Researcher: The target is a plasmid-related protein, possibly just one domain of it, and the binder is a 74-residue minibinder.

Target sequence: MIEDKFMEIEDFDESSSERIVIAKLDVEKVFHYTGIQFFNEDVYLTPGLVKHIKRRHDGIWEIYKTEISNSILNPDYIGVNPKHDNSIEIYKRLDNVILIAITSKEDAGVIISSIYELDNAEHKITKRLNSGRIQEFD

Starting binder: SDEETLARFLRLMREARQRVRAMEGLTREQKRNIVINASYDLSYELTKGGNPYLEEAFESYRVNMDYGAALSAD

The two are predicted to dock like this:
């Protein structure tokens, strides 16, 4: 059995075959805003995702890696991810707006499925707020 | 075509899962992580991250990758 350990993001080894707990999810607030009940507050980061981010978006990981934990606990906006069951999208205003997609698998836990900078962020946020796709996270 | 590329991705990932399933000394969690990591490497090689339609399909594949799917030989 692999023991999952909370780890400082600065020590994360993306060449590993091991996932880490990177963040805590405010389960009560997530349910309040999305209607989705998460049963575990531990949010996992997989090394493959980090490798992917580094390859596609030079520099983005280094800029934002230390903000991921707080962005997940205290996002600016939250919504249901309409593409996948038991999935949410959180938005955090940093240098740019970062979108973090999070999904829950009953047996594999709560995992980050995607992290990226949101293109045309202010336009998209305005539209998504107006349609009810996302809400301010207070 | 995008459909041919996706079919190739799925075929190669099935082969990868077969190899990972056969590995000894690994937990099911470690095997899932190896499969997920392989999916990122393969999707990158097939598109270099430049195809939004395929990237969405690849993400769906990974989101649906629970322990049962990862250890499936099918």
């Amino acid at each position: 059995m692999i023991e999952d350990k909370f780890m400082e993001i600065e020590d994360f080894d993306e060449s590993s075959s091991e996932r880490i707990v990177i963040a805590k999810l405010d389960v009560e607030k997530v349910f309040h805003y999305t209607g989705i009940q998460f049963f575990n507050e531990d949010v996992y980061l997989t090394p493959g995702l980090v490798k992917h981010i580094k390859r596609r978006h030079d520099g983005i990981w280094e800029i934002y890696k230390t903000e991921i934990s707080n962005s997940i606990l205290n996002p600016d906006y939250i919504g249901v991810n309409p593409k996948h069951d038991n999935s949410i999208e959180i938005y955090k205003r940093l240098d740019n707006v970062i979108l973090i997609a999070i999904t829950s698998k009953e047996d594999a836990g709560v995992i980050i499925s995607s992290i990226y900078e949101l293109d045309n962020a202010e336009h998209k946020i305005t539209k998504r707020l107006n349609s009810g796709r996302i809400q301010e996270f207070d | 075509s995008d459909e041919e590329t996706l079919a190739r991705f799925l075929r190669l990932m099935r082969e990868a899962r077969q190899r990972v399933r056969a590995m000894e000394g690994l937990t099911r969690e470690q095997k899932r992580n190896i499969v997920i990591n392989a999916s990122y490497d393969l999707s990158y090689e097939l598109t270099k991250g430049g195809n939004p339609y395929l990237e969405e399909a690849f993400e769906s594949y990974r989101v649906n990758m629970d322990y049962g799917a990862a250890l499936s030989a099918d």

Where do they meet?

Modeller: The binder's second helix lies against a target helix bearing G48, K51, H52, R55 and R56, and reaches the loop around R19. Its third helix runs past the target's K83, H84 and T103. All structures and binding outcomes here are computed, with no measured affinities behind them.

Researcher: Is binding impaired by the binder edits Y44D, S60D and D66M?

Modeller: Not at all; it's predicted to be enhanced, making this the current lead. Y44 simply rested against the target's R55, whereas D44 forms salt bridges with R55 and R56 and hydrogen-bonds to H52. D60 turns a glancing contact with the target's H84 into a hydrogen bond. M66 removes a negative charge near the target's D107 and nestles against I111. Each looks favorable, but they arrive together and the pose shifts, so none gets sole credit.

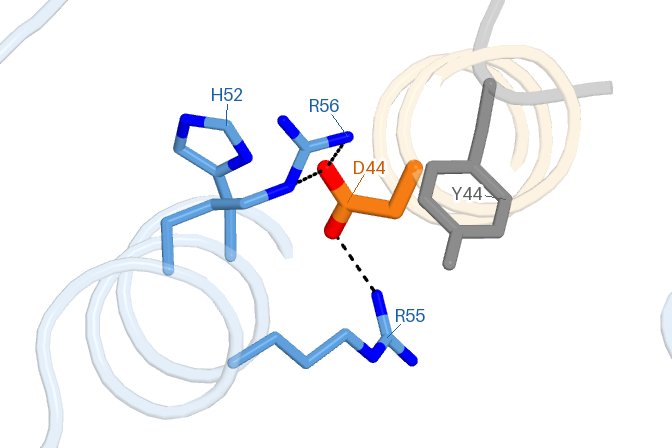
Y44D beside H52, R55 and R56, with the old side chain gray, the new one orange and the target's residues blue. In every panel, a dashed line is a polar contact in that particular model; the text goes by what most predictions agree on, which may be fewer bonds.

Researcher: True or false: L12P, L26I and D41S would cost the current lead some of its binding.

Modeller: True, much of it is predicted to be lost, with no reliable placement on the target. Serine cannot reproduce D41's salt bridges to the target's K51 and R55. L12 and L26 hardly engage the target, but proline at 12 could disrupt the binder's first helix.

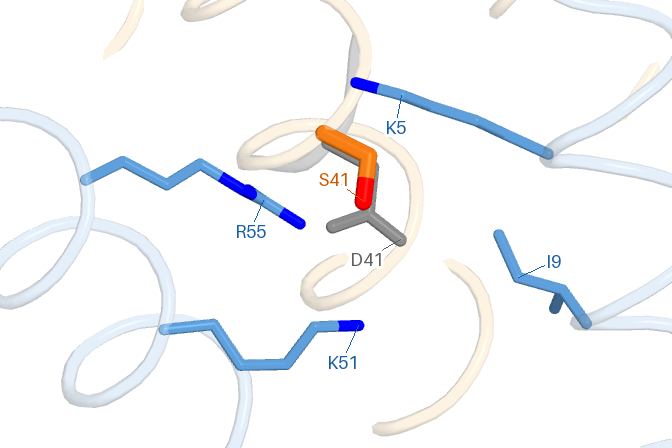
D41S, overlaid on the earlier pose, near the target's K51 and R55.

Researcher: If you tried M23L, E29W, D60P and L71I, what would you anticipate?

Modeller: A steep predicted decline, with the docking left uncertain. Tryptophan gives up E29's salt bridge to the target's R19. Proline removes D60's hydrogen bond to the target's H84 and may kink the third helix. The other two are conservative edits at positions without lasting target contact.

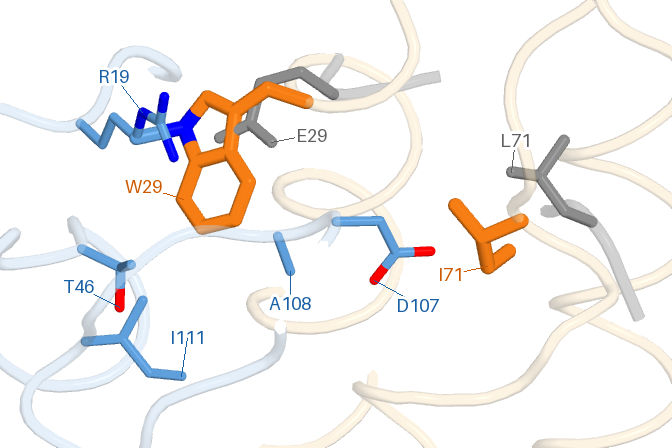
E29W and L71I, with the target's R19, T46, D107, A108 and I111.

Researcher: Hypothetically, would R8W and Y67Q make binding worse or better?

Modeller: Much better, by prediction, and both carry forward in the current lead. Y67 leaned on the target's K105. Q67 keeps that contact and adds hydrogen bonds to T103 and the backbone of D85 and S104, so an amide that both donates and accepts seems suited to this polar patch. Position 8 has no sustained contact either way. The pose also shifts, and the binder's R28 loses a salt bridge to the target's D107, so the gain can't be assigned to Q67 alone.

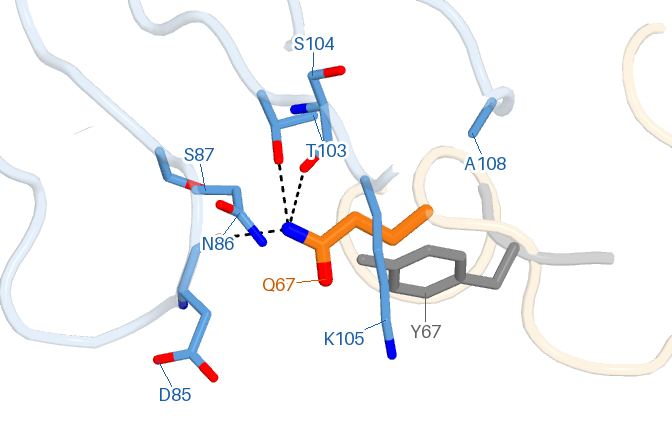
Y67Q among the target's D85, T103, S104 and K105.

Researcher: Do N37H, D41G, K48E and G49K impair binding?

Modeller: Yes, severely, according to the prediction. H37 still meets the target's G48 but lacks N37's hydrogen bonds to the backbone of S17 and G48. Glycine erases D41's salt bridges, and E48 loses the backbone hydrogen bond that the binder's K48 made to the target's R56. K49 only skims R56, as glycine did. The binder shifts, and new first-helix contacts with the target's E3 and M7 apparently don't compensate.

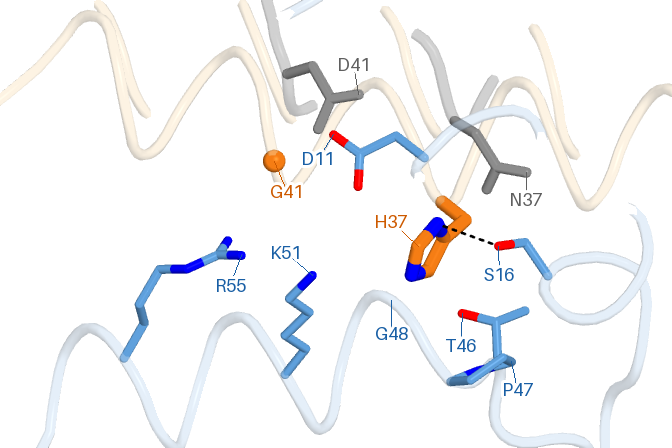
N37H and D41G near the target's S16, G48, K51 and R55.

Researcher: True or false: D41E, V63A and M66F would cost binding.

Modeller: True; the predicted loss is large and no dependable complex emerges. Glutamate keeps D41's charge but places it farther out. Alanine offers less surface than V63 did to the target's H84 and T103, and a rigid ring may not fit where M66 lies across T103, I111 and S113. Any of these could be responsible.

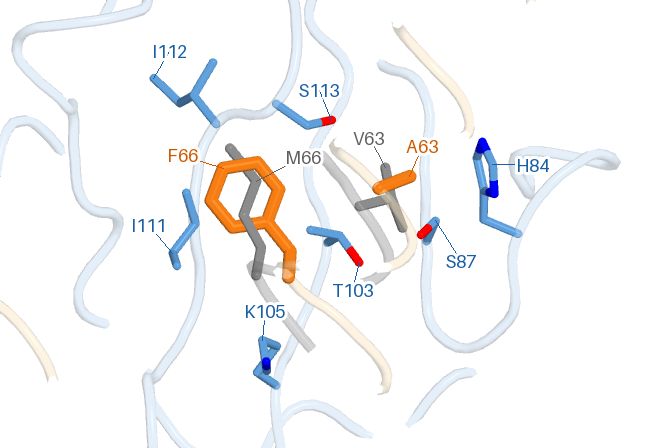
M66F and V63A with the target's H84, T103, I111 and S113.

Researcher: What would you anticipate from Q30K, G49A, E55D and Q67H?

Modeller: A sharp decline in predicted binding, without a convincing pose. The binder's Q30, G49 and E55 make little or no target contact, which puts suspicion on Q67H. Histidine is polar, but its ring may not reach the target's D85, T103 and S104 as glutamine does.

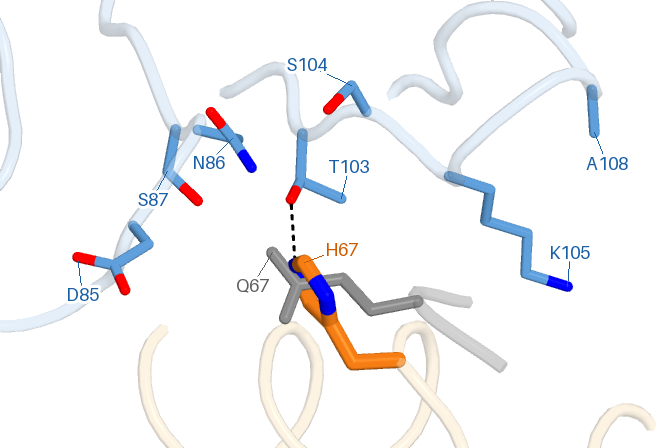
Q67H near the target's D85, T103 and S104.

Researcher: Would M66I and S72A make it worse or better?

Modeller: Far worse, as modelled. I66 still touches the target's T103 and I111 but no longer S113, while position 72 stays out of the interface. Methionine's longer, unbranched chain may span this surface better, though that modest contact change doesn't fully explain so large a drop.

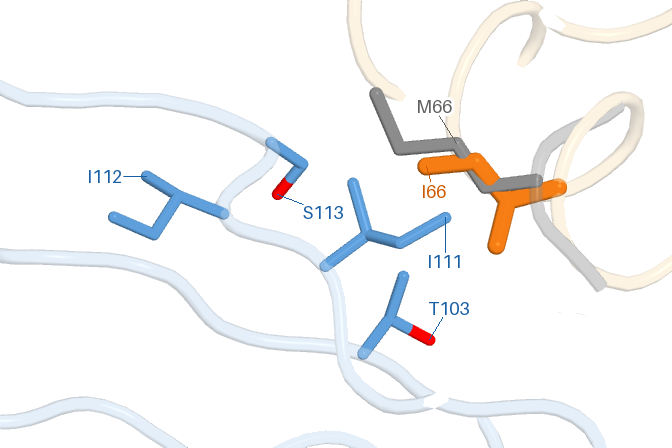
M66I against the target's T103, I111 and S113.

Researcher: Is binding impaired by N37Q, E56P and M66Q?

Modeller: Yes, heavily in the prediction, which can't place the binder with confidence. Glutamine lengthens the side chain that hydrogen-bonded to the target's S17 and G48 backbone. Proline removes the salt bridge from the binder's E56 to the target's K83 and may strain the helix. Q66 puts a polar tip beside the target's hydrophobic I111.

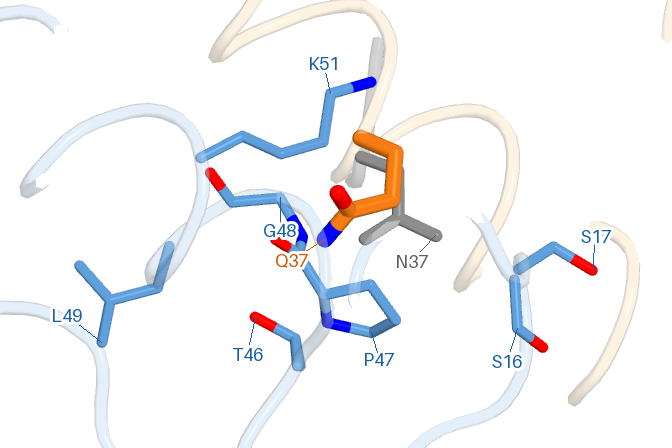
N37Q, overlaid on the earlier pose, beside the target's S17, P47 and G48.

Researcher: True or false: K48P, E59D, M66D and Q67F would cost binding.

Modeller: True, a major loss is predicted, and the binder's position is unresolved. Proline constrains the loop whose backbone bonded to the target's R56. Aspartate shortens E59, which hydrogen-bonded to the target's S113 and S114. D66 brings charge back to a site where methionine fits, and phenylalanine's side chain cannot make Q67's hydrogen bonds.

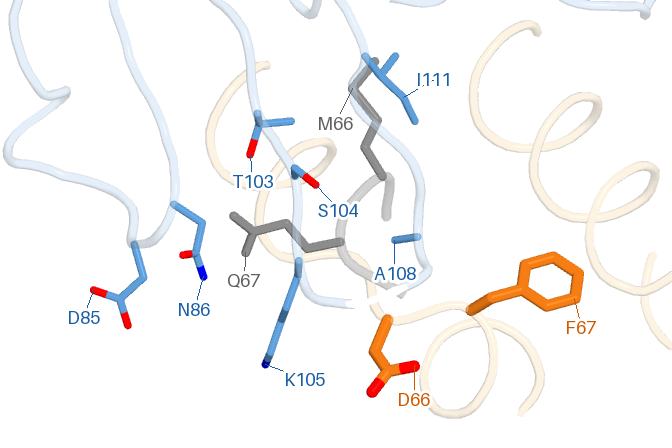
Q67F and M66D, overlaid on the earlier pose, with the target's D85, T103, S104 and I111.

Researcher: If you tried W8E, V20A, V63I and A73E, what would you expect?

Modeller: A predicted improvement, and all four enter the current lead. Only position 63 is at the interface, where isoleucine meets the target's H84 and T103 just as valine did, perhaps more snugly with its extra carbon. The binder's Q67 actually loses its bond to the target's S104 backbone, so the contacts don't clearly account for the gain.

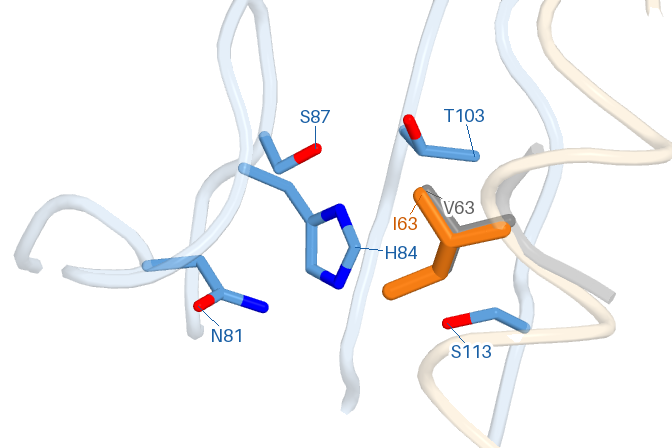
V63I beside the target's H84 and T103.

Researcher: Hypothetically, are N37F, D44E and E59Q for worse or for better?

Modeller: Considerably worse, the prediction says. F37 lies against the target's P47, G48 and K51 but drops the hydrogen bond to G48. E44 keeps the R56 salt bridge while losing the one to R55 and the hydrogen bond to H52, suggesting that length matters as well as charge. Q59 merely brushes the target's S114, where glutamate bonded to both S113 and S114.

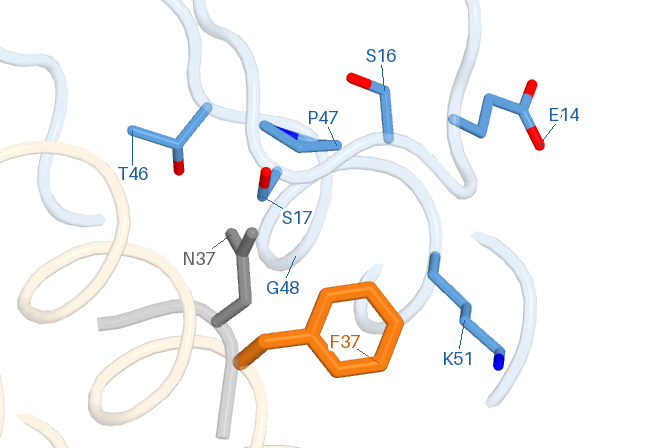
N37F near the target's P47, G48 and K51.

Researcher: Do E29Q, I36N and I63V impair binding?

Modeller: Yes, the computed impairment is large. Q29 stays against the target's R19 but has no charge for a salt bridge. V63 keeps H84 and loses T103, and the binder's E59 loosens its hold on the target's S113 and S114. N36 gains a hydrogen bond to the target's T46, apparently too little to offset this. Valine served at 63 in earlier leads, so it may not be the main cause.

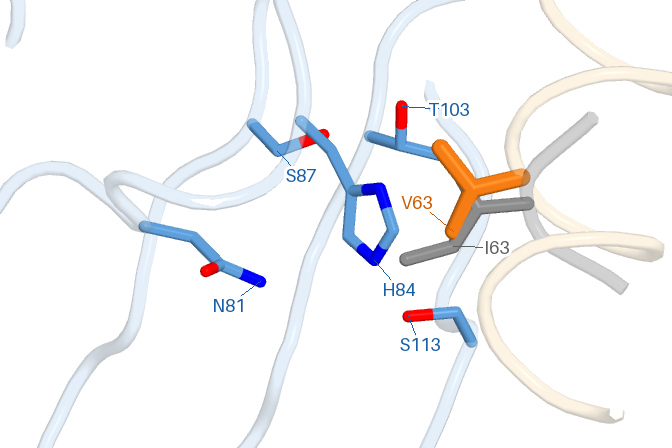
I63V with the target's H84, T103 and S113.

Researcher: True or false: D44L, G49Y and Q67S would cost binding.

Modeller: True; predicted binding falls a long way, with no trustworthy pose. Leucine is near aspartate's size but cannot pair with the target's R55 and R56. Serine is probably too short for Q67's bonds, now to the target's D85, S87 and T103. Tyrosine may also strain the binder's loop at G49.

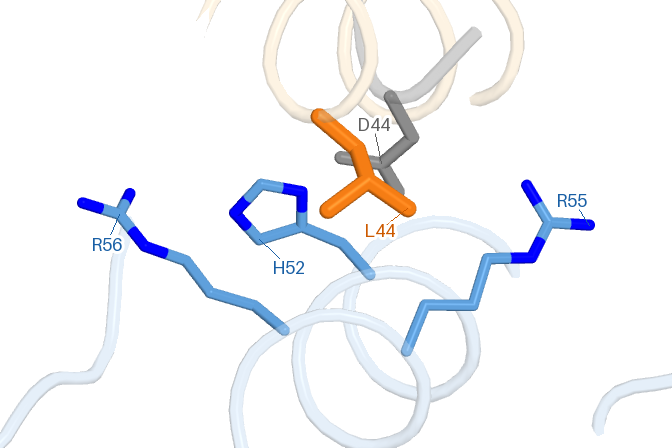
D44L facing the target's H52, R55 and R56.

Researcher: What would you anticipate from N37T and E55K?

Modeller: Essentially no predicted change, so the current lead stays. T37 preserves both the contact with the target's G48 and the hydrogen bond to its backbone, though it no longer lies against P47. The binder's N33 picks up a bond to the target's S17 backbone. K55 only grazes the target's Y116, which may be why reversing that charge is tolerated.

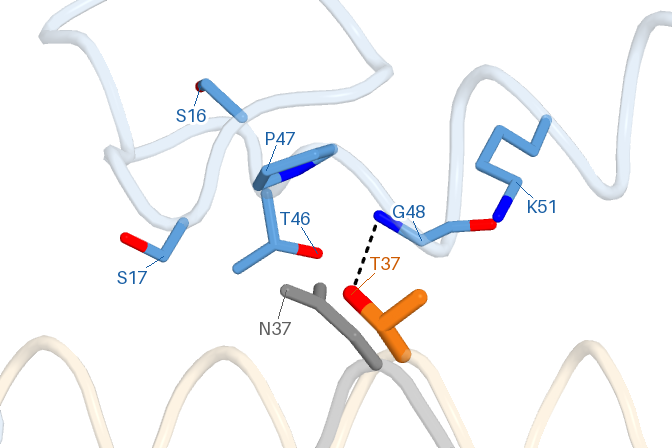
N37T beside the target's S17, P47 and G48.

Researcher: Would I36V, Y40H, E59A and D60E make binding worse or better?

Modeller: Much worse in the model, which finds no secure docking. Y40 covers the target's G48, L49 and H52 and hydrogen-bonds to the S113 backbone, a reach the smaller histidine probably lacks. Alanine removes E59's hydrogen-bonding group, and glutamate may overshoot D60's partner, the target's H84. I36 had only a faint contact to lose.

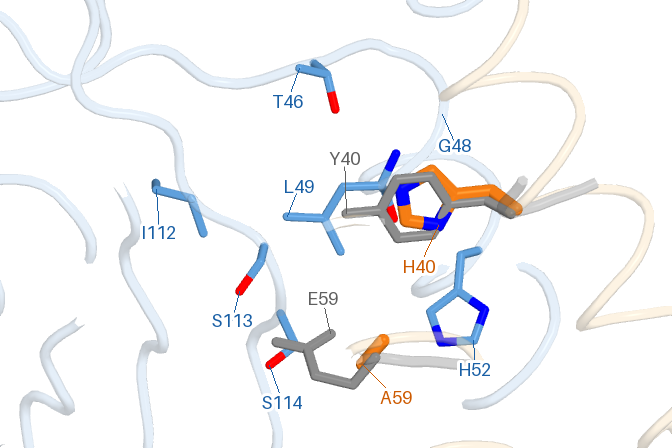
Y40H and E59A, overlaid on the earlier pose, with the target's L49, H52, S113 and S114.

Researcher: Is binding impaired by D44K and E59T?

Modeller: Yes, greatly by prediction, and the placement becomes unreliable. Lysine would bring a positive charge up to the target's R55 and R56, turning attraction into repulsion. Threonine is neutral and likely too short to bond with the target's S113 and S114 as E59 does.

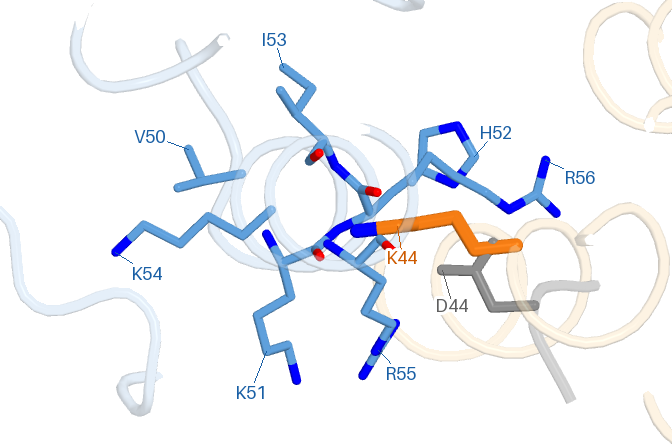
D44K, overlaid on the earlier pose, near the target's H52, R55 and R56.

Researcher: True or false: R32H, D44E, K48R and E59D would cost binding.

Modeller: True, and the predicted cost is high. E44 again keeps its salt bridge to the target's R56 but loses the R55 bridge and the H52 bond. D59 makes no lasting target contact, and R48 loses lysine's slight touch on R56. H32 relieves a like-charge pairing with the target's R19, seemingly not enough. Both acid swaps conserve charge, yet both shed contacts.

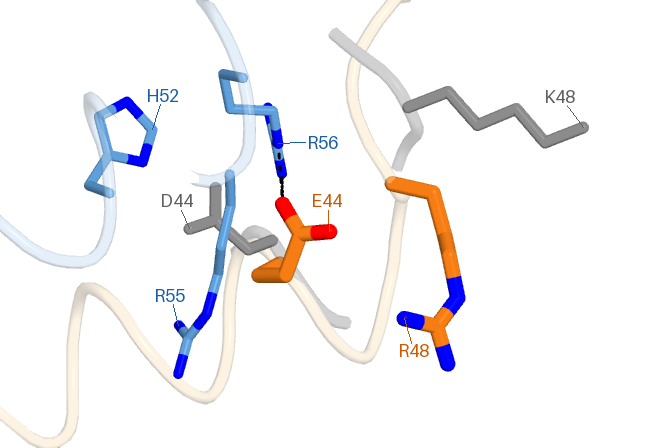
D44E and K48R with the target's H52, R55 and R56.

Researcher: Which design comes out best overall?

Modeller: The lead from round 11, with a confidently modelled interface and far better predicted binding than the start. Relative to the start, it carries R8E, V20A, Y44D, S60D, V63I, D66M, Y67Q and A73E.

Its sequence: SDEETLAEFLRLMREARQRARAMEGLTREQKRNIVINASYDLSDELTKGGNPYLEEAFEDYRINMMQGAALSED

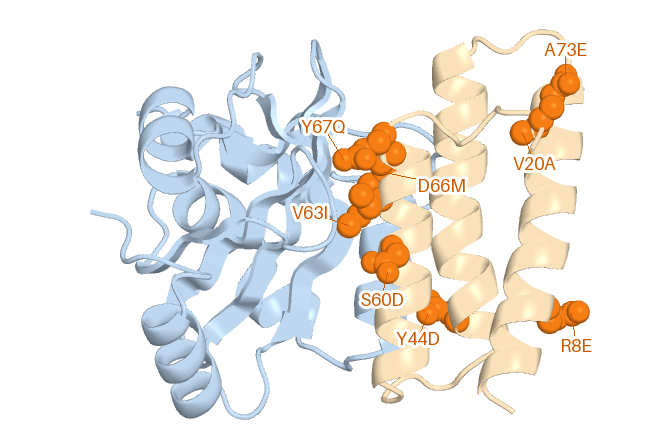
The whole final complex, target pale blue and binder pale orange, with side chains that differ from the start as orange spheres.

Researcher: So what does this target want from a binder?

Modeller: The predictions favor acids facing its basic residues: binder D41 and D44 at the target's K51, R55 and R56, E29 at R19, and E56 at K83. They also favor hydrogen-bonding groups of matching length, with binder E59 reaching the target's S113 and S114, D60 at H84, and Q67 at D85, S87 and T103. Binder position 37 takes a small polar residue, asparagine or threonine, that bonds to the target's G48 backbone.

Close packing comes from binder Y40 over the target's L49 and H52, I63 against H84 and T103, and M66 across T103, I111 and S113.

The predictions argue against removing or reversing those charges, swapping aspartate and glutamate at 44 or 59, putting rings at 37, 66 or 67, and placing proline within helices. Since every round combines edits, these single-position preferences remain inferences.